Substitutions in an antibody Fv against SH3 domain-binding glutamic acid-rich-like protein 3

The target is SH3 domain-binding glutamic acid-rich-like protein 3 from Clupeocephala.

Target sequence: MGIKLYYTTVTASRTVKSQQAEVMRILDSKSIKYELIDISVGGELRDEMRSKAGDPTAVPPQLFNEDQYCGNYEMFSEAVEADEVEQFLKLA

Starting Fv, with the heavy and light chains each numbered sequentially: VH: QVQLVQSGAEVKKPGASVKVSCKAFGYTFLKYYIHWVRQAPGQGLEWVGWINAKSGKTNYAQKFQGRVTMTRDTSISTAYMELSRLRSDDTAVYYCARLEIYSYSLDIWGQGTMVTVSS VL: DIQMTQSPSSVSASVGDRVTIACRASESIVYMLNWYQQRPGKAPQLLINAADDLESGVPSRFSGSGSGTDFTLTINSLQPEDFATYYCQQNRTLNFTFGGGTKLEIK

Predicted starting complex, target first:
Amino acid sequence: MGIKLYYTTVTASRTVKSQQAEVMRILDSKSIKYELIDISVGGELRDEMRSKAGDPTAVPPQLFNEDQYCGNYEMFSEAVEADEVEQFLKLA
Amino acid sequence: QVQLVQSGAEVKKPGASVKVSCKAFGYTFLKYYIHWVRQAPGQGLEWVGWINAKSGKTNYAQKFQGRVTMTRDTSISTAYMELSRLRSDDTAVYYCARLEIYSYSLDIWGQGTMVTVSS
Amino acid sequence: DIQMTQSPSSVSASVGDRVTIACRASESIVYMLNWYQQRPGKAPQLLINAADDLESGVPSRFSGSGSGTDFTLTINSLQPEDFATYYCQQNRTLNFTFGGGTKLEIK
């Protein structure tokens, strides 16, 4: 039972790397435990991420609580601005 | 022209305190953290801590906890680092640097302030 | 705190040489690693962020690579202005740490 962050280390654009790092830093600062899933190791993990998000064009970062889709970076960023990160992650 | 300008060199005796200033020019001071990094003669870089210019919140390296205080004056866009109970091994150049928020990297550095601690 | 280990501590090289500098983290920092150049008597300058993203104005002969715990800075075809000390620095955590530095000297 936990938060999953799908991310990529290979072929990530400057923007994607910045967004992924921001997510990790914010989760760490709030002491939210999470599992990192690197989709660059194979297309199966990318396809899994997209299938579970319900979006065949989804790109990292993508956040889940177990199998429940929480959202992408833009939605996460909005939750940070509203001080609703825990609600966004379905933890509260 | 974005820059950080630091106060001049200081000579102190063991047990004293020193306060170094770092004035920001050419950018919105409140939007960035200021980090402090020191370098003893002939040695590498050592992170001291940061201050959030907007909130005043600080975070110090464990080695300096209890001896360092970082403050700022938002009205003059200036950050300060005060180090107390000085020892000879605190002799170093002290730099302030701006944290670039997107890359989380120190993209603008002050010129450095030499602090010499000697009896 | 995450320990950052640089090697070698110094290297002698000639103009035109290719030099590789290593940086190892005590635990995974993903790709959250910066490289700085410090010329004698000067403040450090940012060269590379996020392991391999060159800062604006940095010559293309500089490149970075790595992820996890092992990172490298490579300088292809050294120029006279490249003789300096290079530092890696992790920003995976709020407590930044630097490597010990690698001094690049002219042979």
């Amino acid at each position: 039972m936990g938060i999953k962050l799908y991310y990529t280390t290979v072929t990530a654009s400057r923007t994607v790397k910045s967004q992924q790092a921001e997510v990790m830093r914010i989760l760490d600062s709030k002491s939210i435990k999470y599992e990192l899933i690197d989709i660059s190791v194979g297309g199966e993990l990318r396809d899994e991420m997209r299938s579970k998000a319900g979006d065949p064009t989804a790109v990292p970062p993508q956040l889940f609580n177990e199998d429940q889709y929480c959202g992408n970076y833009e939605m996460f960023s909005e939750a940070v601005e509203a001080d609703e990160v825990e609600q966004f992650l379905k933890l509260a | 022209q974005v820059q950080l300008v630091q106060s001049g060199a200081e000579v102190k005796k063991p047990g004293a305190s020193v306060k170094v200033s770092c004035k920001a020019f050419g950018y919105t001071f409140l939007k960035y953290y200021i980090h402090w990094v020191r370098q003893a003669p002939g040695q590498g870089l050592e992170w001291v801590g940061w201050i959030n210019a907007k909130s005043g919140k600080t975070n110090y390296a464990q080695k300096f906890q209890g001896r360092v205080t970082m403050t700022r004056d938002t009205s003059i866009s200036t950050a300060y680092m005060e180090l107390s109970r000085l020892r000879s091994d605190d002799t170093a150049v002290y730099y302030c640097a701006r944290l670039e928020i997107y890359s989380y990297s120190l993209d603008i550095w002050g010129q450095g302030t030499m602090v010499t601690v000697s009896s | 705190d995450i320990q950052m280990t640089q090697s070698p501590s110094s290297v002698s090289a000639s103009v035109g040489d290719r030099v590789t500098i290593a940086c190892r983290a005590s635990e995974s920092i993903v790709y959250m690693l910066n490289w700085y150049q410090q010329r004698p008597g000067k403040a450090p300058q940012l060269l590379i962020n996020a392991a391999d993203d060159l800062e604006s104005g940095v010559p293309s002969r500089f490149s970075g690579s790595g992820s996890g715990t092992d990172f490298t800075l490579t300088i292809n075809s050294l120029q006279p202005e490249d003789f300096a000390t290079y530092y890696c620095q992790q920003n995976r955590t709020l407590n930044f740490t630097f490597g010990g530095g690698t001094k690049l000297e002219i042979k």

All structures and binding outcomes described here are computed, and none has been measured.

Trial 1 makes the substitutions light M32R and light L54Q. Light M32, in CDR-L1, rests against target A21 and M24, while light L54, in CDR-L2, hydrogen bonds through its backbone to target R14. The variant ranks far lower than the starting design, which is kept. The prediction gives no reliable binding pose, so the new contacts are unknown. Arginine probably fits poorly on a nonpolar patch beside the positively charged target R25, although the glutamine may also contribute.

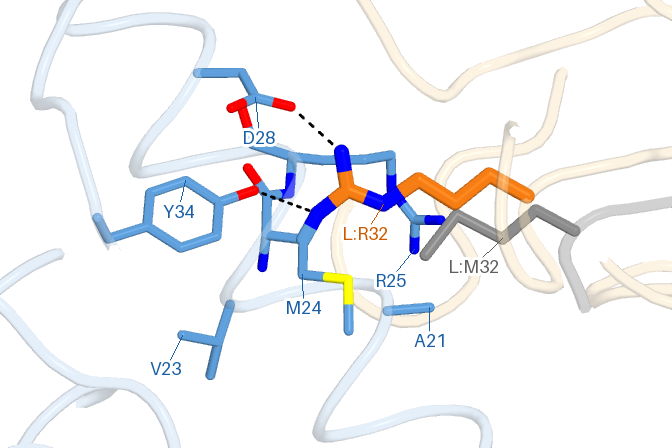
Light M32R near target A21, M24 and R25, with the old side chain in gray, the new one in orange and target residues in blue. Dashes in these pictures mark polar contacts in a single prediction; only those that persist from model to model count as bonds in the text.

Trial 2 combines heavy Y104H with light R92P. Heavy Y104, in CDR-H3, lies against target R25. Light R92, in CDR-L3, forms a salt bridge with target D28 and a hydrogen bond with target Y34. The pair is predicted to be very harmful, and the Fv cannot be placed with confidence. Proline has no charge to offer target D28 and constrains the backbone, while histidine presents a smaller ring to target R25. Either could account for the loss.

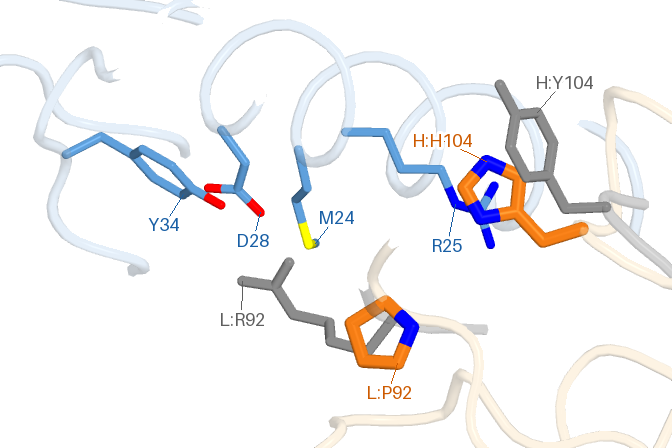
Heavy Y104H and light R92P, overlaid on the earlier design's pose, with target M24, R25, D28 and Y34.

In trial 3, heavy Y104L replaces the ring beside target R25, and light A50D alters a CDR-L2 residue that touches target K17 and hydrogen bonds to it through the backbone. This variant ranks far worse and has no dependable pose. An aspartate near a lysine might look attractive, but a site that suits alanine may lack room for a carboxylate and its surrounding water. Leucine, meanwhile, lacks the flat aromatic face that often pairs well with arginine.

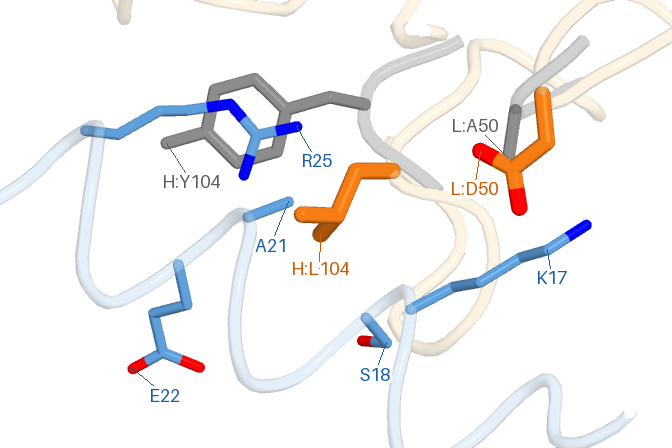
Heavy Y104L and light A50D with target K17, S18, A21, E22 and R25.

Trial 4 tests light Y31E and light R92N. Light Y31, in CDR-L1, sits against target T9 and K17 and hydrogen bonds to target Q20 and the K17 backbone; light R92 is the partner of target D28 and Y34. The Fv is predicted to bind much more weakly. Its position is uncertain, but glutamate is unlikely to reproduce the packing of a ring, and the short, neutral asparagine cannot form a salt bridge.

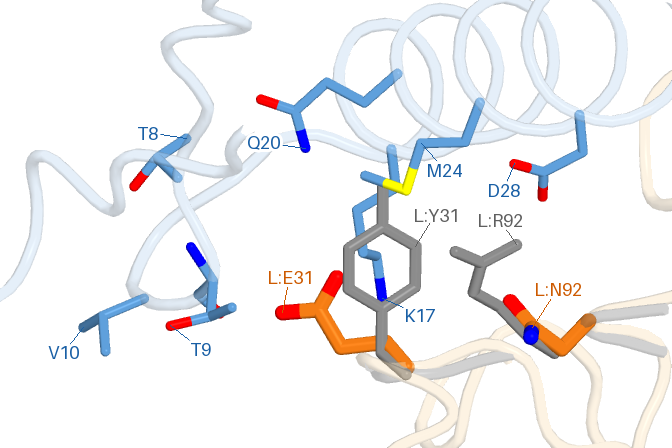
Light Y31E and light R92N, superimposed on the earlier design's pose, near target T9, K17, Q20 and D28.

Trial 5 pairs heavy Y104E, at the contact with target R25, with light D53W. Light D53, in CDR-L2, leans on target R14 and forms a salt bridge with target K17. Together the substitutions are predicted to be strongly deleterious, leaving no trustworthy model of the complex. Tryptophan puts bulk in place of an acid between basic target residues, a plausible penalty. Any attraction between the new glutamate and target R25 is not enough to rescue the pair.

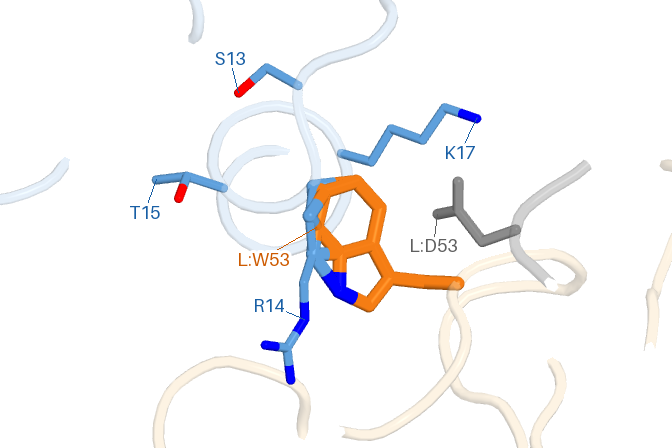
Light D53W beside target S13, R14, T15 and K17.

Trial 6 changes neighbors in CDR-L1 with light V30I and light Y31D. The valine touches target Y7 and M24, and the tyrosine spans target T9, K17 and Q20. The result ranks far lower, and its contacts cannot be assigned. Isoleucine adds only a little nonpolar bulk, so exchanging the tyrosine for a short acid is the likelier cause, though the trial does not separate them.

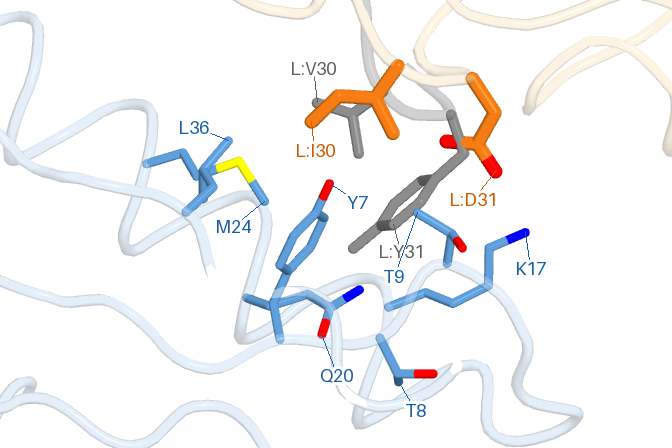
Light V30I and light Y31D among target Y7, T9, K17, Q20 and M24.

Trial 7 introduces light M32D, where methionine covers target A21 and M24, and light D52E, where a CDR-L2 aspartate forms a salt bridge with target K17. Much weaker binding is predicted, with no settled pose. Light D52E preserves the charge, so suspicion falls mainly on light M32D. Like the arginine in trial 1, aspartate would bring a charge onto a nonpolar surface.

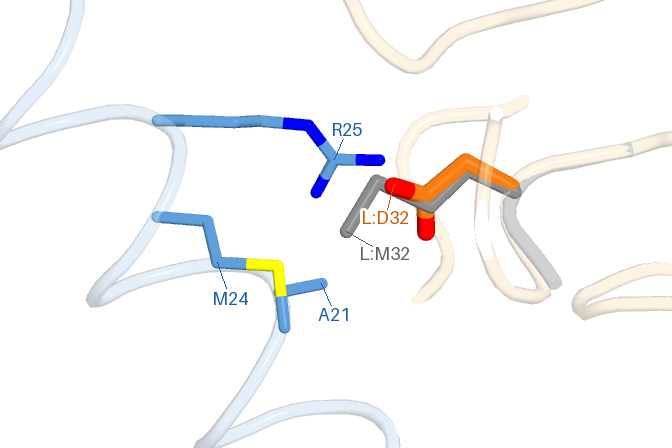
Light M32D, placed on the earlier design's pose, with target A21, M24 and R25.

Trial 8 makes light Y31W and light L54E, replacing the tyrosine at target T9, K17 and Q20 and the leucine whose backbone bonds to target R14. The combination is predicted to be very harmful, and no reliable complex emerges. Tryptophan is aromatic, but it is larger than tyrosine and has its hydrogen bond donor elsewhere, so it may not fit the same site. Glutamate could keep the backbone bond in principle, yet might disturb the loop.

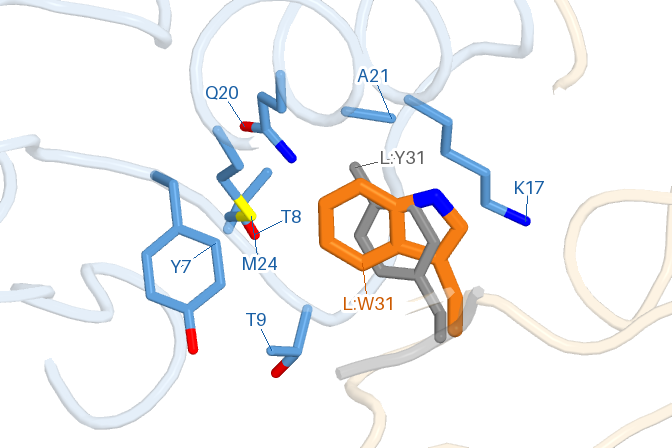
Light Y31W with target Y7, T9, K17, Q20, A21 and M24.

In trial 9, light Y31N and light M32W alter the stretch of CDR-L1 that meets target T9, K17, Q20, A21 and M24. The variant ranks far worse, and its binding geometry is unresolved. Asparagine can form hydrogen bonds but lacks the reach and surface of tyrosine. Tryptophan is largely nonpolar, but it may be too wide and rigid for a space occupied by flexible methionine.

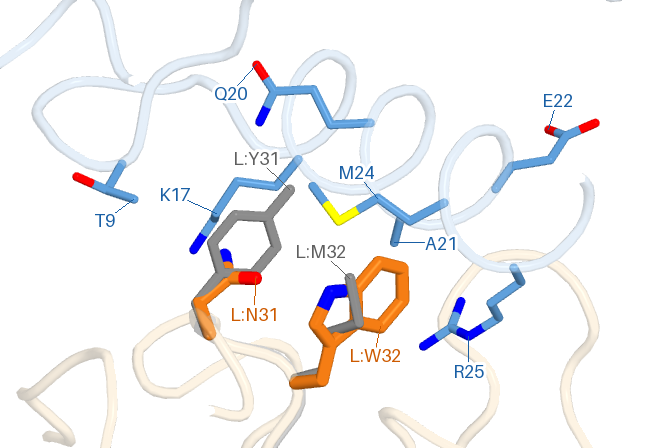
Light Y31N and light M32W, overlaid on the earlier design's pose, near target T9, K17, Q20, A21 and M24.

Trial 10 exchanges a tyrosine in each chain: heavy Y104R at the contact with target R25, and light Y31F at the contacts with target T9, K17 and Q20. This pair ranks far lower than the starting design, still the best design so far. With no credible pose to inspect, the reasons are inferred. The new arginine may repel target R25, and phenylalanine keeps the ring but loses the hydroxyl that lets a tyrosine side chain form hydrogen bonds.

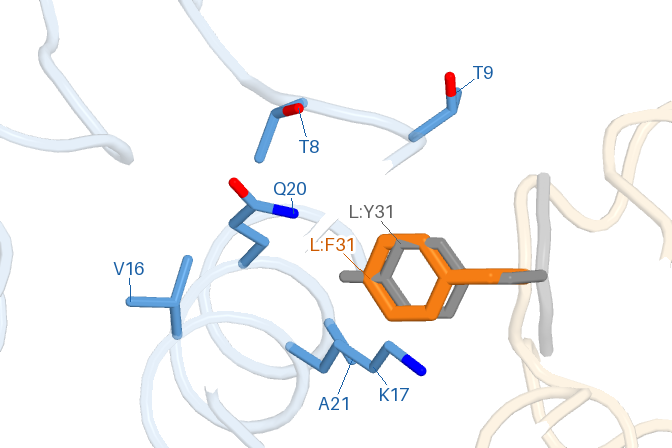
Light Y31F with target T9, V16, K17, Q20 and A21.

Trial 11 makes heavy I101P in CDR-H3 and light L94S in CDR-L3. Neither original residue is in sustained contact with the target. The variant ranks better and becomes the best design so far, so both substitutions are carried forward. The new residues have no lasting target contacts either, which leaves the gain unexplained. Proline might steady the loop bearing heavy Y102 and Y104, but the serine could equally be responsible.

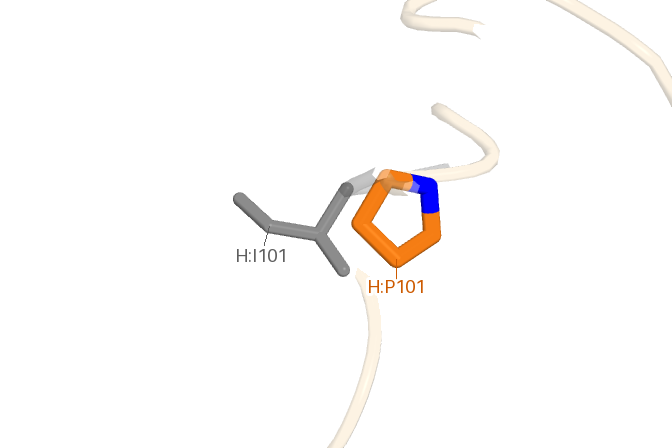
Heavy I101P, with no target residue near enough to be shown.

Trial 12 adds light Y31W and light L54H to this design. Here light Y31 lies against target K17 and hydrogen bonds to its backbone and to target Q20, while the light L54 backbone still bonds to target R14. The substitutions are predicted to be strongly deleterious, and the pose becomes uncertain. The resemblance to trial 8 suggests that tryptophan is a poor replacement for light Y31, although both trials also remove light L54.

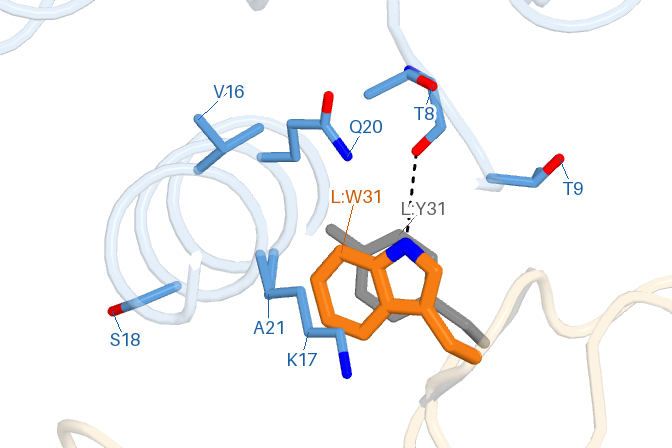
Light Y31W near target T9, K17, S18, Q20 and A21.

Trial 13 is the single substitution light N91W in CDR-L3, where the asparagine makes a backbone hydrogen bond to target R25. The variant is predicted to bind more tightly and becomes the best design so far. Light W91 now presses against target A21, and the bond to target R25 is no longer seen. The small alanine probably leaves room on the helix surface for a large ring, whose nonpolar contact outweighs the lost bond.

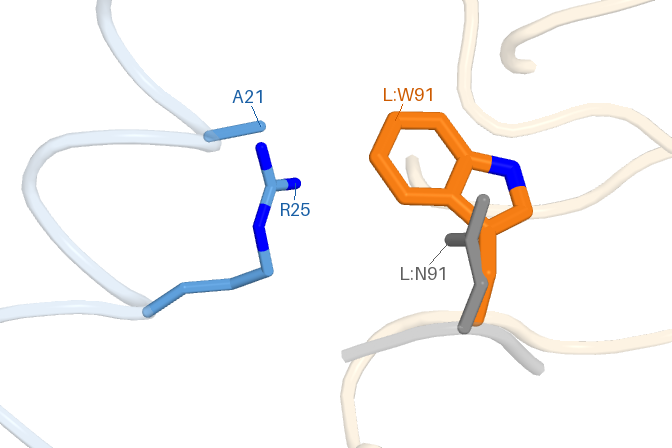
Light N91W with target A21 and R25.

Trial 14 combines heavy Y102T with light Y31D. Heavy Y102, in CDR-H3, at this stage hydrogen bonds to the side chain and backbone of target T15; it also rests on target S18 and bonds to it through its own backbone. Light Y31 engages target K17 and Q20. The variant ranks far lower, with no reliable placement on the target. Both replacements are polar but much shorter than tyrosine, and probably cannot reach the same partners or cover the same surface.

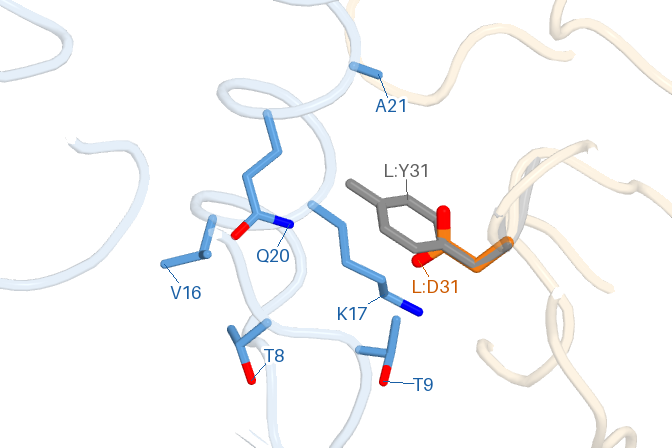
Light Y31D, superimposed on the earlier design's pose, with target T9, V16, K17 and Q20.

Trial 15 tests heavy Y33K and light D52N. Heavy Y33, in CDR-H1, has no persistent target contact, whereas light D52 forms a salt bridge with target K17. The pair is predicted to be beneficial, and both substitutions join the best design so far. Heavy K33 likewise makes no steady contact, and light N52 hydrogen bonds to target K17. A neutral partner may suffice because light D53 still supplies a salt bridge to that lysine. This would account for tolerance, but the contacts do not explain the gain, and neither substitution can be credited alone.

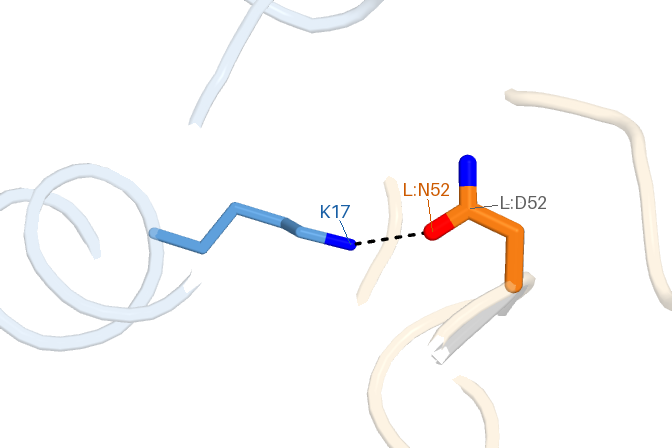
Light D52N beside target K17.

Trial 16 makes heavy Y104W, enlarging the ring that lies against target R25. The variant ranks worse, so tyrosine stays. Tryptophan still contacts target R25, and the contacts alone do not show why it is less favorable. The size and shape of tyrosine may simply fit better, which would agree with the paired trials of histidine, leucine, glutamate and arginine here.

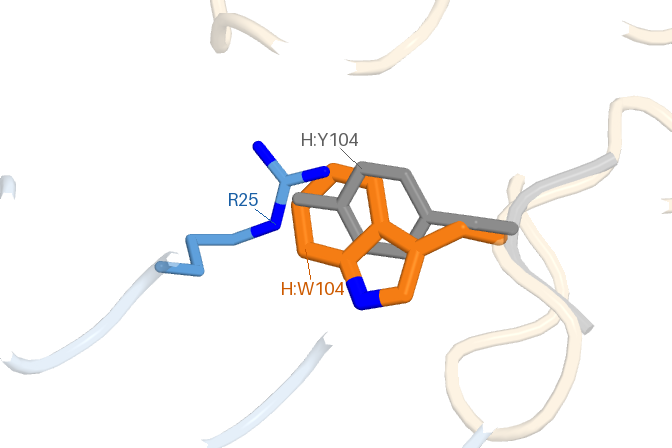
Heavy Y104W beside target R25.

The best design overall carries heavy Y33K and I101P together with light D52N, N91W and L94S. It ranks far higher than the starting design, and its interface is predicted with confidence.

Final Fv: VH: QVQLVQSGAEVKKPGASVKVSCKAFGYTFLKYKIHWVRQAPGQGLEWVGWINAKSGKTNYAQKFQGRVTMTRDTSISTAYMELSRLRSDDTAVYYCARLEPYSYSLDIWGQGTMVTVSS VL: DIQMTQSPSSVSASVGDRVTIACRASESIVYMLNWYQQRPGKAPQLLINAANDLESGVPSRFSGSGSGTDFTLTINSLQPEDFATYYCQQWRTSNFTFGGGTKLEIK

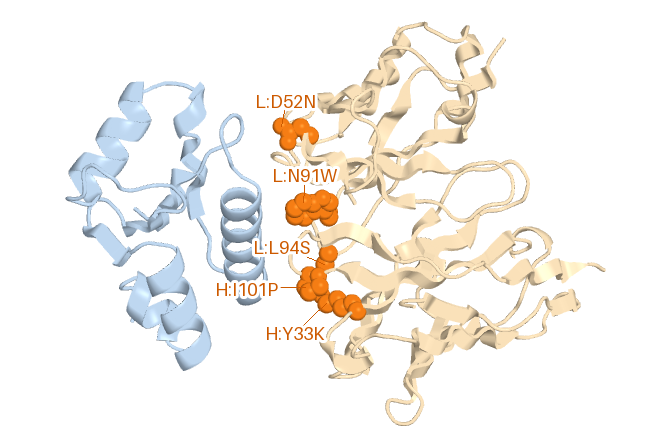
The final complex, with the target in pale blue, the Fv in pale orange and the side chains that differ from the start as orange spheres.

The predictions favor a binder that follows the target's helical surface from R14 to D28 and matches its chemistry along the way. At the basic end, target R14 and K17 are met by an acid at light 53, a small residue at light 50, a hydrogen bonding side chain at light 52 that need not be charged, and the backbone of light L54. Tyrosines supply both packing and hydrogen bonds, at light 31 for target T9, K17 and Q20 and at heavy 102 for target T15 and S18. The nonpolar patch of target Y7, A21 and M24 suits light V30, M32 and W91, with the tryptophan the only gain traced to a single substitution. At the far end, the models favor tyrosine at heavy 104 against target R25 and arginine at light 92 for target D28 and Y34.

The predictions disfavor replacing these interface tyrosines, even with other aromatic residues, putting charge or extra bulk at light 32, placing an acid at light 50, and removing the charges at light 53 and 92. Apart from heavy Y104W, these cautions rest on paired substitutions, so the share of each position is inferred. Positions without steady target contacts are also worth varying, since heavy I101P and light L94S together are predicted to be helpful.